Designing a minibinder against a Nocardioides YciI family protein

The surface covered by the binder spans a helical stretch and the neighbouring strands of a YciI family protein from unclassified Nocardioides. It mixes aromatic side chains, charged groups and exposed backbone. All structures and binding outcomes here are computed, not measured.

Target sequence: MSRYMVLIPGDEAAWAETDQAEKERVYQAHTDFAKLLADRGHTFVTGAELAPSREGRVVSGDLDAVTVTDGPYAESAEQLSGFYVIDTEDVDDLCRCVGRLTGTGGRIEVRECRGGGM

Starting binder, 78 residues: SGKYSEKDVYMAMIIVKMYLFMPDLEPKNRRKLERILRELKEVLAKIPENFDEERFERLLRELDEAMRKVLEDRERRR

Computed backbone of the complex, before any changes:
Amino acid sequence: MSRYMVLIPGDEAAWAETDQAEKERVYQAHTDFAKLLADRGHTFVTGAELAPSREGRVVSGDLDAVTVTDGPYAESAEQLSGFYVIDTEDVDDLCRCVGRLTGTGGRIEVRECRGGGM
Amino acid sequence: SGKYSEKDVYMAMIIVKMYLFMPDLEPKNRRKLERILRELKEVLAKIPENFDEERFERLLRELDEAMRKVLEDRERRR
Repeated sequence: MSRYMVLIPGDEAAWAETDQAEKERVYQAHTDFAKLLADRGHTFVTGAELAPSREGRVVSGDLDAVTVTDGPYAESAEQLSGFYVIDTEDVDDLCRCVGRLTGTGGRIEVRECRGGGM
Repeated sequence: SGKYSEKDVYMAMIIVKMYLFMPDLEPKNRRKLERILRELKEVLAKIPENFDEERFERLLRELDEAMRKVLEDRERRR
């Protein structure tokens, strides 16, 4: 069993401008993903929505001269909007399950957490 | 207060669903998460006309507590 982060990017365009059917489709896609993980033996560990990247803090410097600026970390249309942490014995199958979240155009990164499976 | 939006309510509901599908979820934790989900749906149903952000904020704190208890219960069983 290995632990993976599932890093979910998002266009920070306003959710309020998305029609109701699309909002329900997104909610249902994540619900279907949760069922699929359980059915195929992938274990959800934790996850969260992230605040908008503009509310983030970018920290640099050292202990005596810390610089803190507003986000985003990088100038990009795609910023992280959320993440899951998932344990699995089959990362290739996990990636297939993650495909249910991307729809037709999203790119979601799956990356192993190393350090003894904490 | 304007800190939260409809999107945040949807995302909280998604997180609750992720936990509800965990294997070996203890009945008391399931009941609490199901109540939180029901109340989140009630908050959602009144948006945008009556977004009760104060209620939503309390539900987020209850969700954080519930998530902590679920993780603690899993660690106890390992």

Each step changes the template, meaning the best design so far, and is compared with it. Changes are always in the binder.

Step 1. Is Tyr10Ser affinity-enhancing, affinity-reducing or affinity-neutral? Prediction: strongly affinity-reducing. In the first helix, Tyr10 packs against target Trp15, Lys23 and Tyr27 and hydrogen-bonds to Gln20 and Glu24. With serine, the model finds no reliable binding arrangement, probably because the side chain is too short to cover this patch.

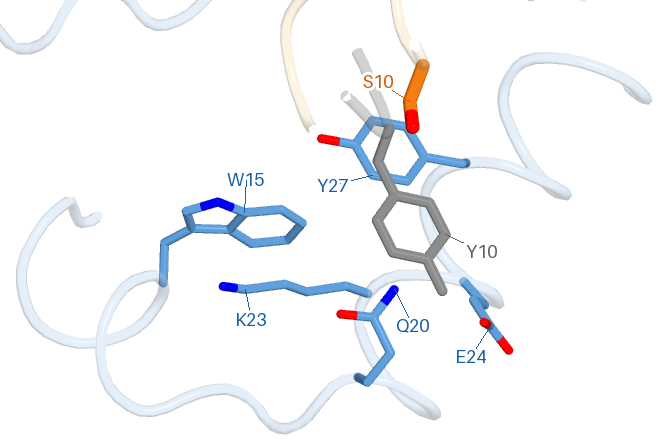
Tyr10Ser near target Trp15, Gln20, Lys23, Glu24 and Tyr27, with the old side chain gray, the new one orange and target residues blue. These views use one predicted model apiece and draw its polar contacts as dashes; the discussion ignores those that don't recur across predictions.

Step 2. Would the Met22Gln variant outcompete the template for the target? Prediction: yes, plausibly by a wide margin. Met22, in the loop after the first helix, only packs against target Phe44. Glutamine keeps that contact, adds Thr43 and hydrogen-bonds to the backbone of His42 and Phe44. Its amide appears to suit the exposed strand edge. This variant becomes the template.

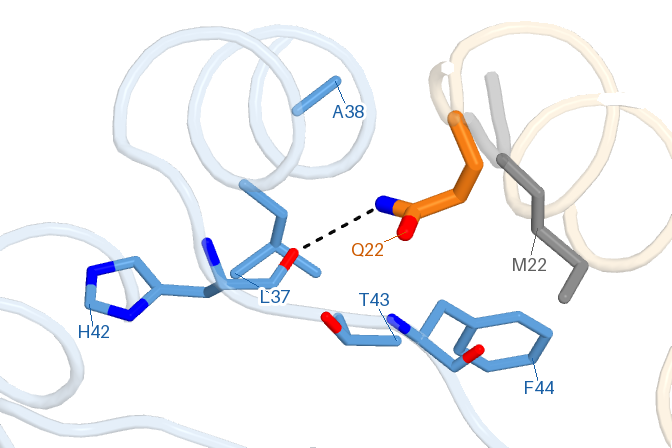
Met22Gln beside target His42, Thr43 and Phe44.

Step 3. In the model, do Lys7Arg and Gln22Ile tighten or loosen the complex? Prediction: they loosen it greatly. Arg7 stays against target Trp15 but lacks lysine's salt bridge to Glu49. Isoleucine touches Phe44 but has no polar group for the backbone. Either loss could contribute.

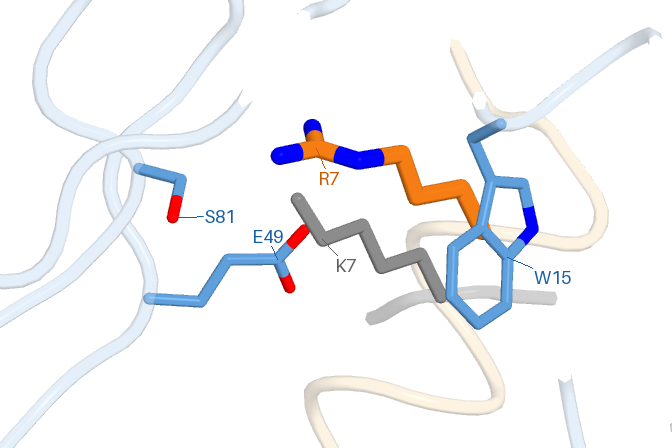
Lys7Arg near target Trp15, Glu49 and Ser81.

Step 4. How would you categorise Met11Leu with Tyr19Phe? Prediction: strongly affinity-reducing. Both sit in the first helix. Leu11 packs against target Glu49 as methionine does. Phe19 still meets target Phe44 but lacks the hydroxyl that bonds to the Val45 backbone. That bond is a plausible cause, though the pair leaves it unproven.

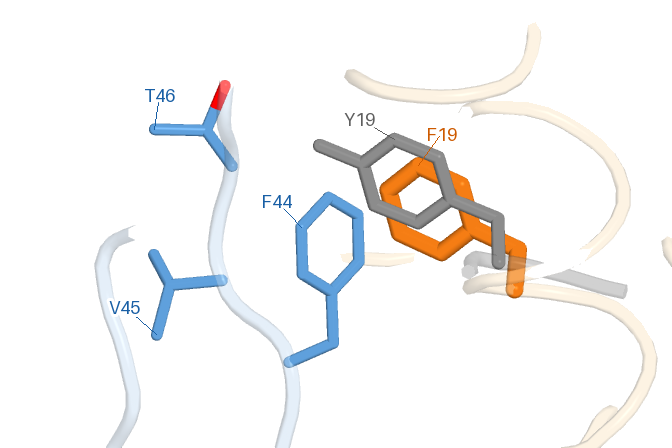
Tyr19Phe beside target Phe44, Val45 and Thr46.

Step 5. Would a variant with Met18Tyr and Tyr19Thr outcompete the template? Prediction: no, plausibly it would lose badly. Met18 nestles among target Phe33, Ala34, Phe44 and Tyr84. Tyrosine gains Leu37 and backbone hydrogen bonds but leaves Phe33 and Tyr84, while Thr19 makes no lasting contact. A rigid ring may fit this hydrophobic pocket less well than flexible methionine.

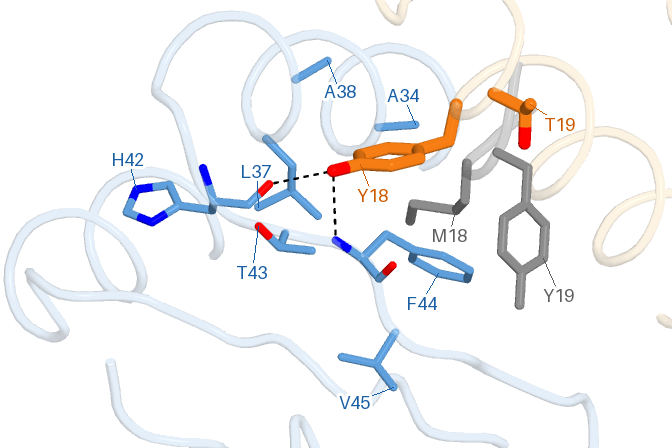
Met18Tyr and Tyr19Thr near target Ala34, Leu37, His42, Phe44 and Val45.

Step 6. Do Tyr10Arg and Met18Glu tighten or loosen the modelled complex? Prediction: they loosen it greatly. No dependable complex emerges. Position 10 gives up its ring against target Tyr27, and position 18 offers a charge to the pocket by target Phe33 and Phe44. Burying a carboxylate there is likely to be costly.

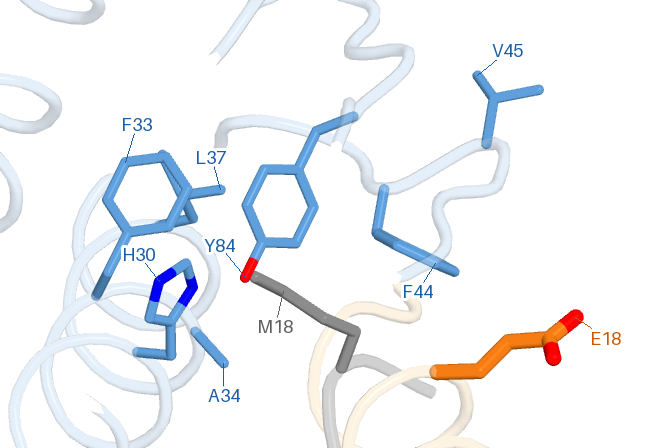
Met18Glu near target Phe33, Ala34, Phe44 and Tyr84.

Step 7. Which category fits Ile15Leu with Met18Tyr? Prediction: strongly affinity-reducing. Binder Ile15 lies against target Phe44, Gly47 and Tyr84, sharing the aromatic residues with Met18. The variant cannot be placed with confidence, suggesting that shape matters here as well as hydrophobicity.

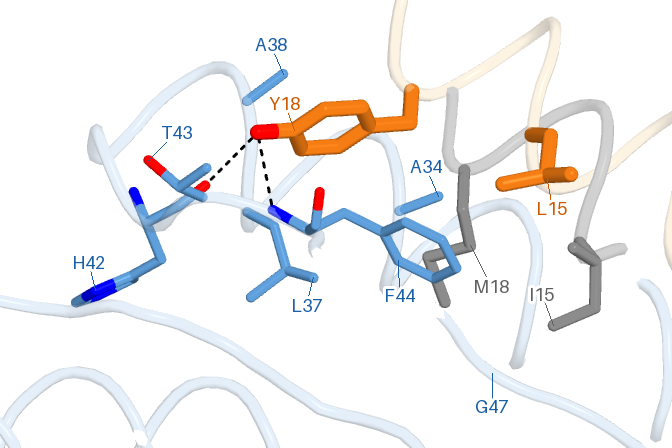
Met18Tyr and Ile15Leu near target Ala34, Leu37, Phe44 and Gly47.

Step 8. Would Lys7Phe with Ile14Asn outcompete the template? Prediction: plausibly not; they look evenly matched. Phe7 trades the salt bridge to target Glu49 for packing on Tyr27. Asn14 leaves target Tyr27, keeps His30 and hydrogen-bonds to Tyr84. Gains may offset losses, and the template stays.

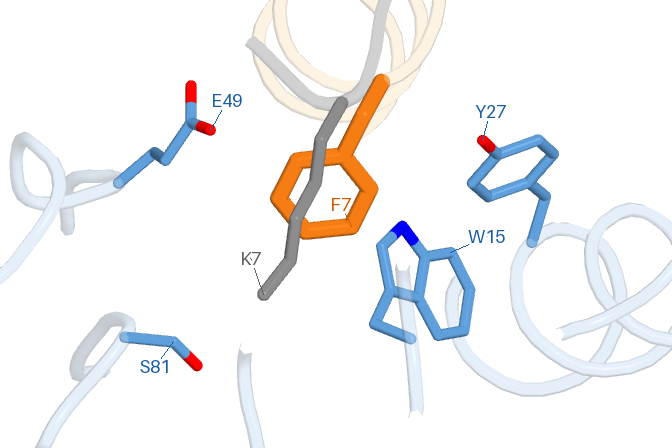
Lys7Phe near target Trp15, Tyr27 and Glu49.

Step 9. In the model, do Met67Ile and Arg74Gln tighten or loosen the complex? Prediction: they loosen it greatly. From the third helix, Met67 packs on target Thr46 and Arg74 hydrogen-bonds to the Phe44 backbone. Neither replacement holds a contact, perhaps because both have less reach.

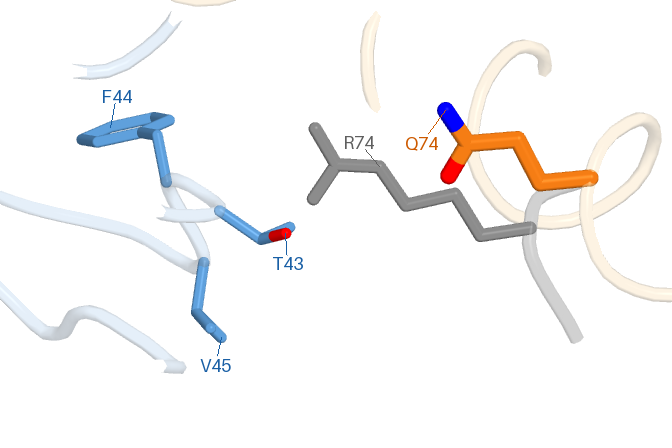
Arg74Gln near target Thr43, Phe44 and Val45.

Step 10. How would you categorise Asp8Ser with Phe21Ala? Prediction: affinity-enhancing. Asp8 puts a negative charge near target Glu49, whereas serine hydrogen-bonds to it. Ala21 gives up most of phenylalanine's packing on target Thr31, Ala34 and Lys35. Relief of repulsion may outweigh that loss, although neither change is tested alone. Both enter the template.

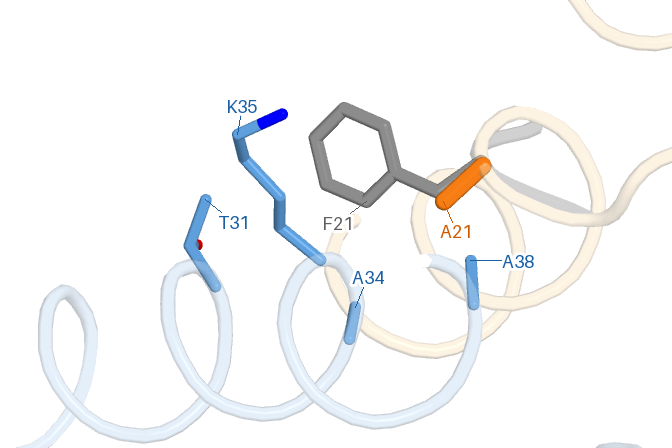
Phe21Ala beside target Thr31, Ala34, Lys35 and Ala38.

Step 11. Would Ser8Met with Tyr19Glu outcompete the template? Prediction: no, plausibly it would fall far behind. The model settles on no trustworthy arrangement. Methionine cannot replace serine's hydrogen bond to target Glu49, and glutamate has neither a ring for target Phe44 nor a donor for the Val45 backbone.

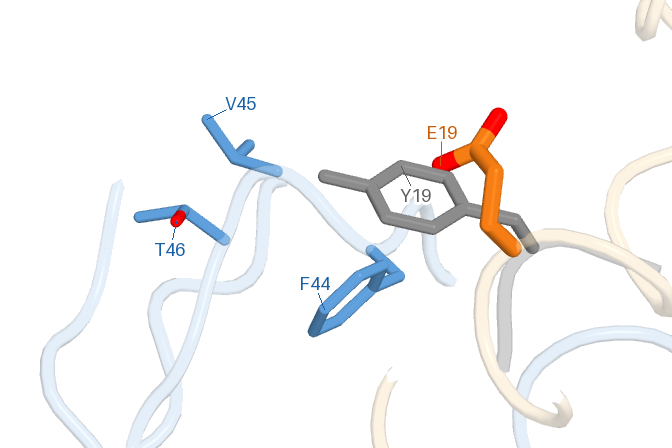
Tyr19Glu near target Phe44, Val45 and Thr46.

Step 12. Do Ile14Val and Met67Ala tighten or loosen the modelled complex? Prediction: neither; it is essentially unchanged. Val14 keeps target His30 but loses Tyr27, and Ala67 loses target Thr46. These contacts seem dispensable, which points toward Arg74 as the larger loss in step 9. The template stays.

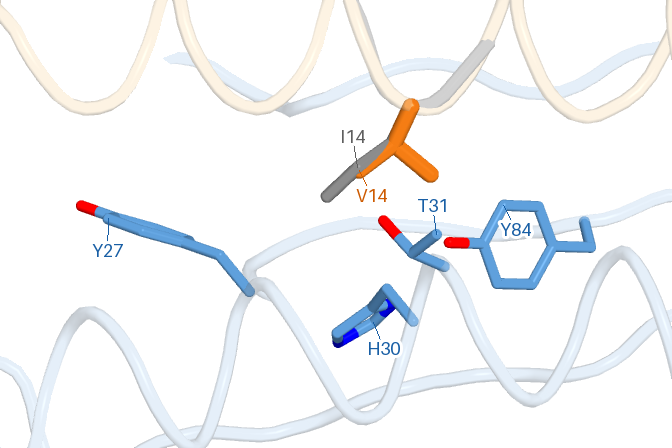
Ile14Val near target Tyr27, His30 and Tyr84.

Step 13. Which category fits Pro23Leu with Arg74Lys? Prediction: strongly affinity-reducing. The loop residue Pro23 only grazes target Ala38, and leucine makes no stable contact. Lys74 keeps the charge but loses the bond to the target Phe44 backbone. Arginine's longer, forked tip may be needed, though removing proline could also disturb the loop.

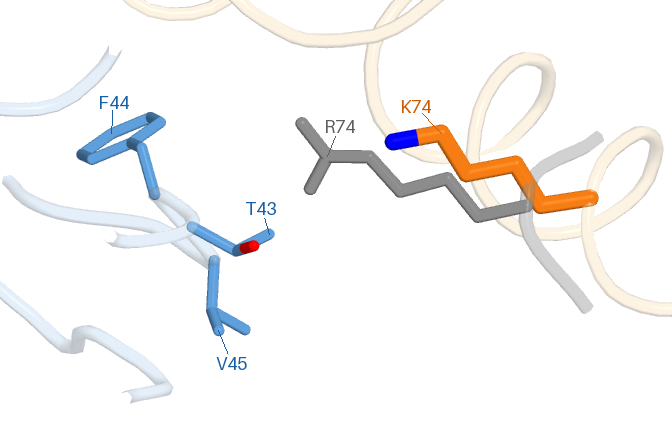
Arg74Lys near target Thr43, Phe44 and Val45.

Step 14. Would Met11Trp with Ala21Phe outcompete the template? Prediction: yes, plausibly it would. Met11 packs only on target Glu49, while tryptophan spreads across Ala48, Glu49, Gly82 and Tyr84. The small alanine and glycine probably leave room for its broad ring. Phe21 restores the packing on target Thr31, Ala34 and Lys35. Either change may help, and both enter the template.

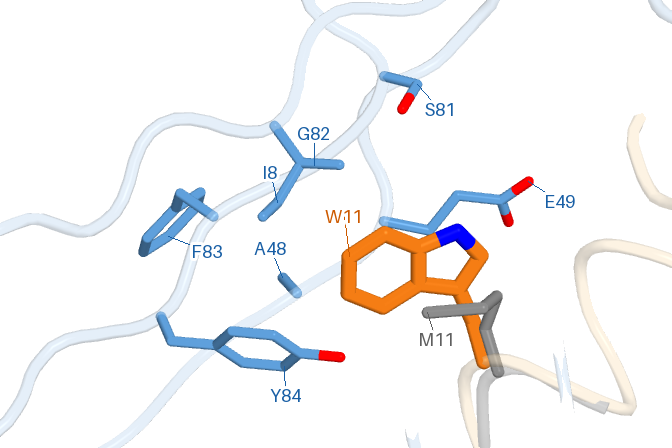
Met11Trp beside target Ala48, Glu49, Gly82 and Tyr84.

Step 15. In the model, do Tyr19Asp and Phe21Leu tighten or loosen the complex? Prediction: they loosen it greatly. Asp19 still touches target Phe44 but loses the Val45 backbone bond. Leu21 keeps target Ala34 and Lys35 but loses Thr31, as does binder Lys17. Since an earlier template accommodates alanine at 21, the loss of Tyr19 is the likelier cause.

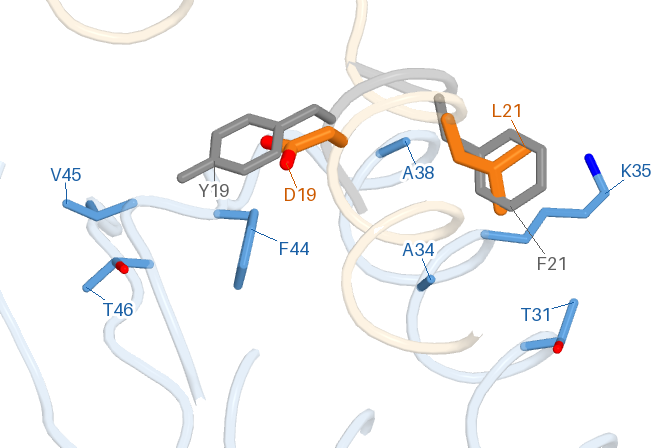
Phe21Leu and Tyr19Asp near target Thr31, Ala34, Lys35, Phe44 and Val45.

Step 16. How would you categorise Trp11Gln with Phe21Leu? Prediction: strongly affinity-reducing. Gln11 retains only target Glu49, vacating Ala48, Gly82 and Tyr84, and Leu21 again misses target Thr31. This fits a role for the tryptophan ring, but leucine could share the blame here and in step 15.

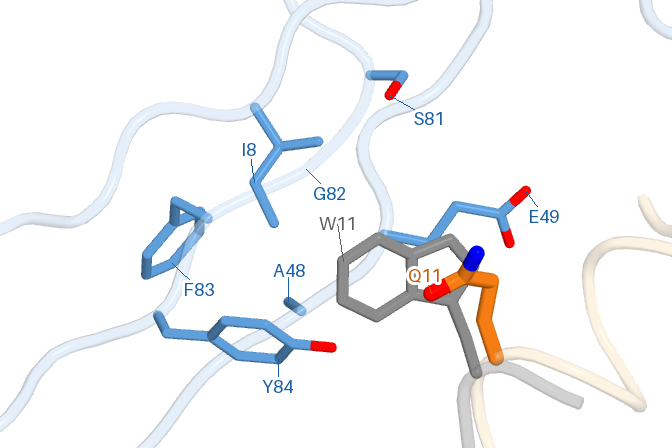
Trp11Gln near target Ala48, Glu49, Gly82 and Tyr84.

Step 17. Would Lys7Arg with Tyr10Gln outcompete the template? Prediction: plausibly not; they look about level. Arg7 keeps target Trp15 and, unlike in step 3, forms a salt bridge to Glu49. Tyr10 by now packs only on target Tyr27, and glutamine does likewise. Position 10 may need just enough bulk to keep that contact in this design. The template stays.

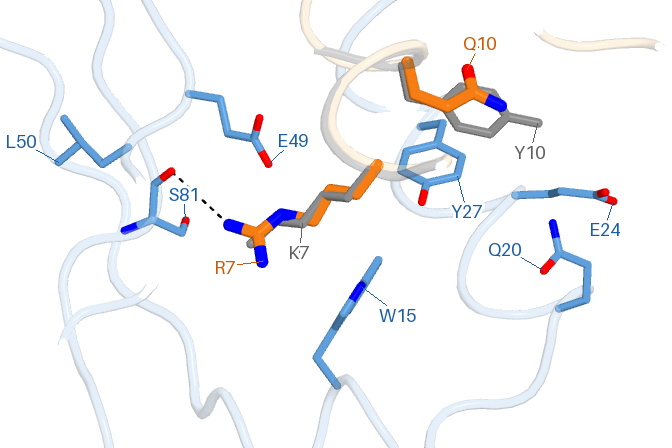
Lys7Arg and Tyr10Gln near target Trp15, Tyr27 and Glu49.

Step 18. Do Tyr10His and Gln22Asp tighten or loosen the modelled complex? Prediction: neither; it stays about the same. His10 preserves the packing on target Tyr27. Asp22 loses glutamine's hold on target His42, Thr43 and Phe44, and the contacts do not explain why this costs so little. The template stays.

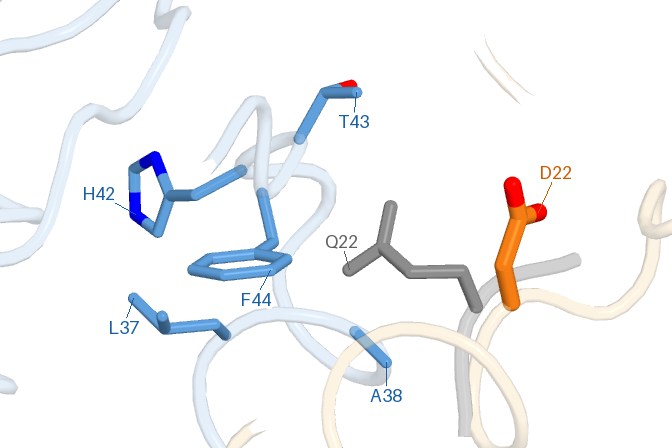
Gln22Asp near target His42, Thr43 and Phe44.

Step 19. Which category fits Ser8Lys with Gln22Leu? Prediction: strongly affinity-reducing. Despite its opposite charge, Lys8 only brushes target Glu49, and serine's hydrogen bond is gone. Leu22 loses the backbone bonds and scarcely meets target Thr43 and Phe44. With aspartate tolerated at 22, the cause may be a hydrophobic side chain there, the loss of Ser8, or both.

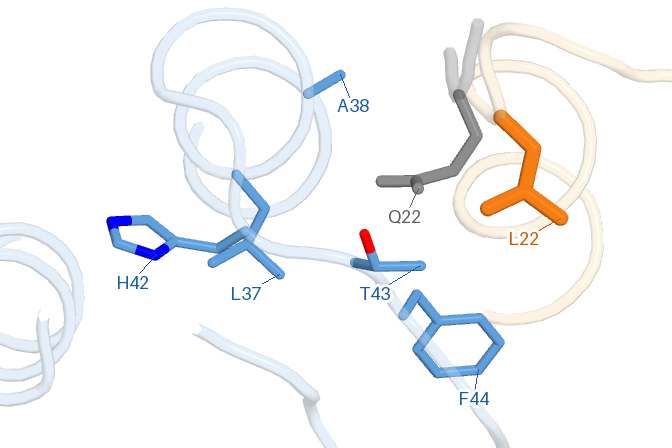
Gln22Leu near target His42, Thr43 and Phe44.

The best design overall comes from step 14. It carries Asp8Ser, Met11Trp and Met22Gln, with the original Phe21 restored. Its interface is modelled with confidence, and it is predicted to bind far better than the start.

Final binder: SGKYSEKSVYWAMIIVKMYLFQPDLEPKNRRKLERILRELKEVLAKIPENFDEERFERLLRELDEAMRKVLEDRERRR

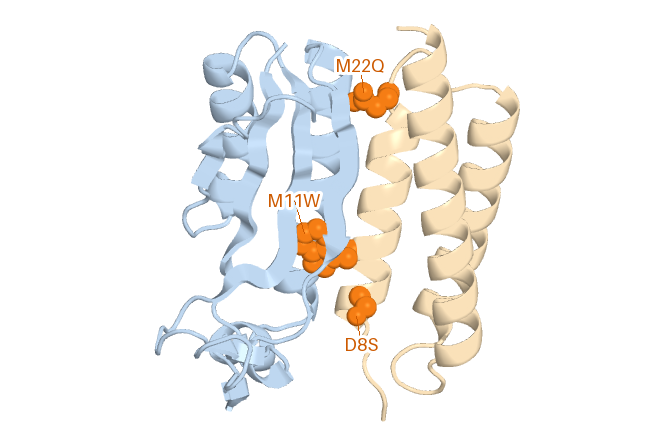
The whole final complex, with the target pale blue, the binder pale orange and side chains that differ from the start as orange spheres.

For this target, the predictions favor a hydrophobic centre along the binder's first helix: broad Trp11 over target Ala48, Gly82 and Tyr84, and Ile15 with flexible Met18 against target Phe44 and Tyr84. Around it they favor hydrogen bonds to the target's strand backbone from Tyr19, Gln22 and Arg74, and a small, neutral Ser8 facing target Glu49. Phe21 covers the target helix, although a design with alanine there also fares well. Positions 7, 14 and 67 allow some variety, and position 10 accepts tyrosine, glutamine or histidine against target Tyr27.

The predictions argue against serine at 10, a ring or charge at 18, hydrophobic residues at 22, a negative charge at 8, and replacing Tyr19 or Arg74. Most of this evidence comes from paired changes, so the preference at any single position remains an inference.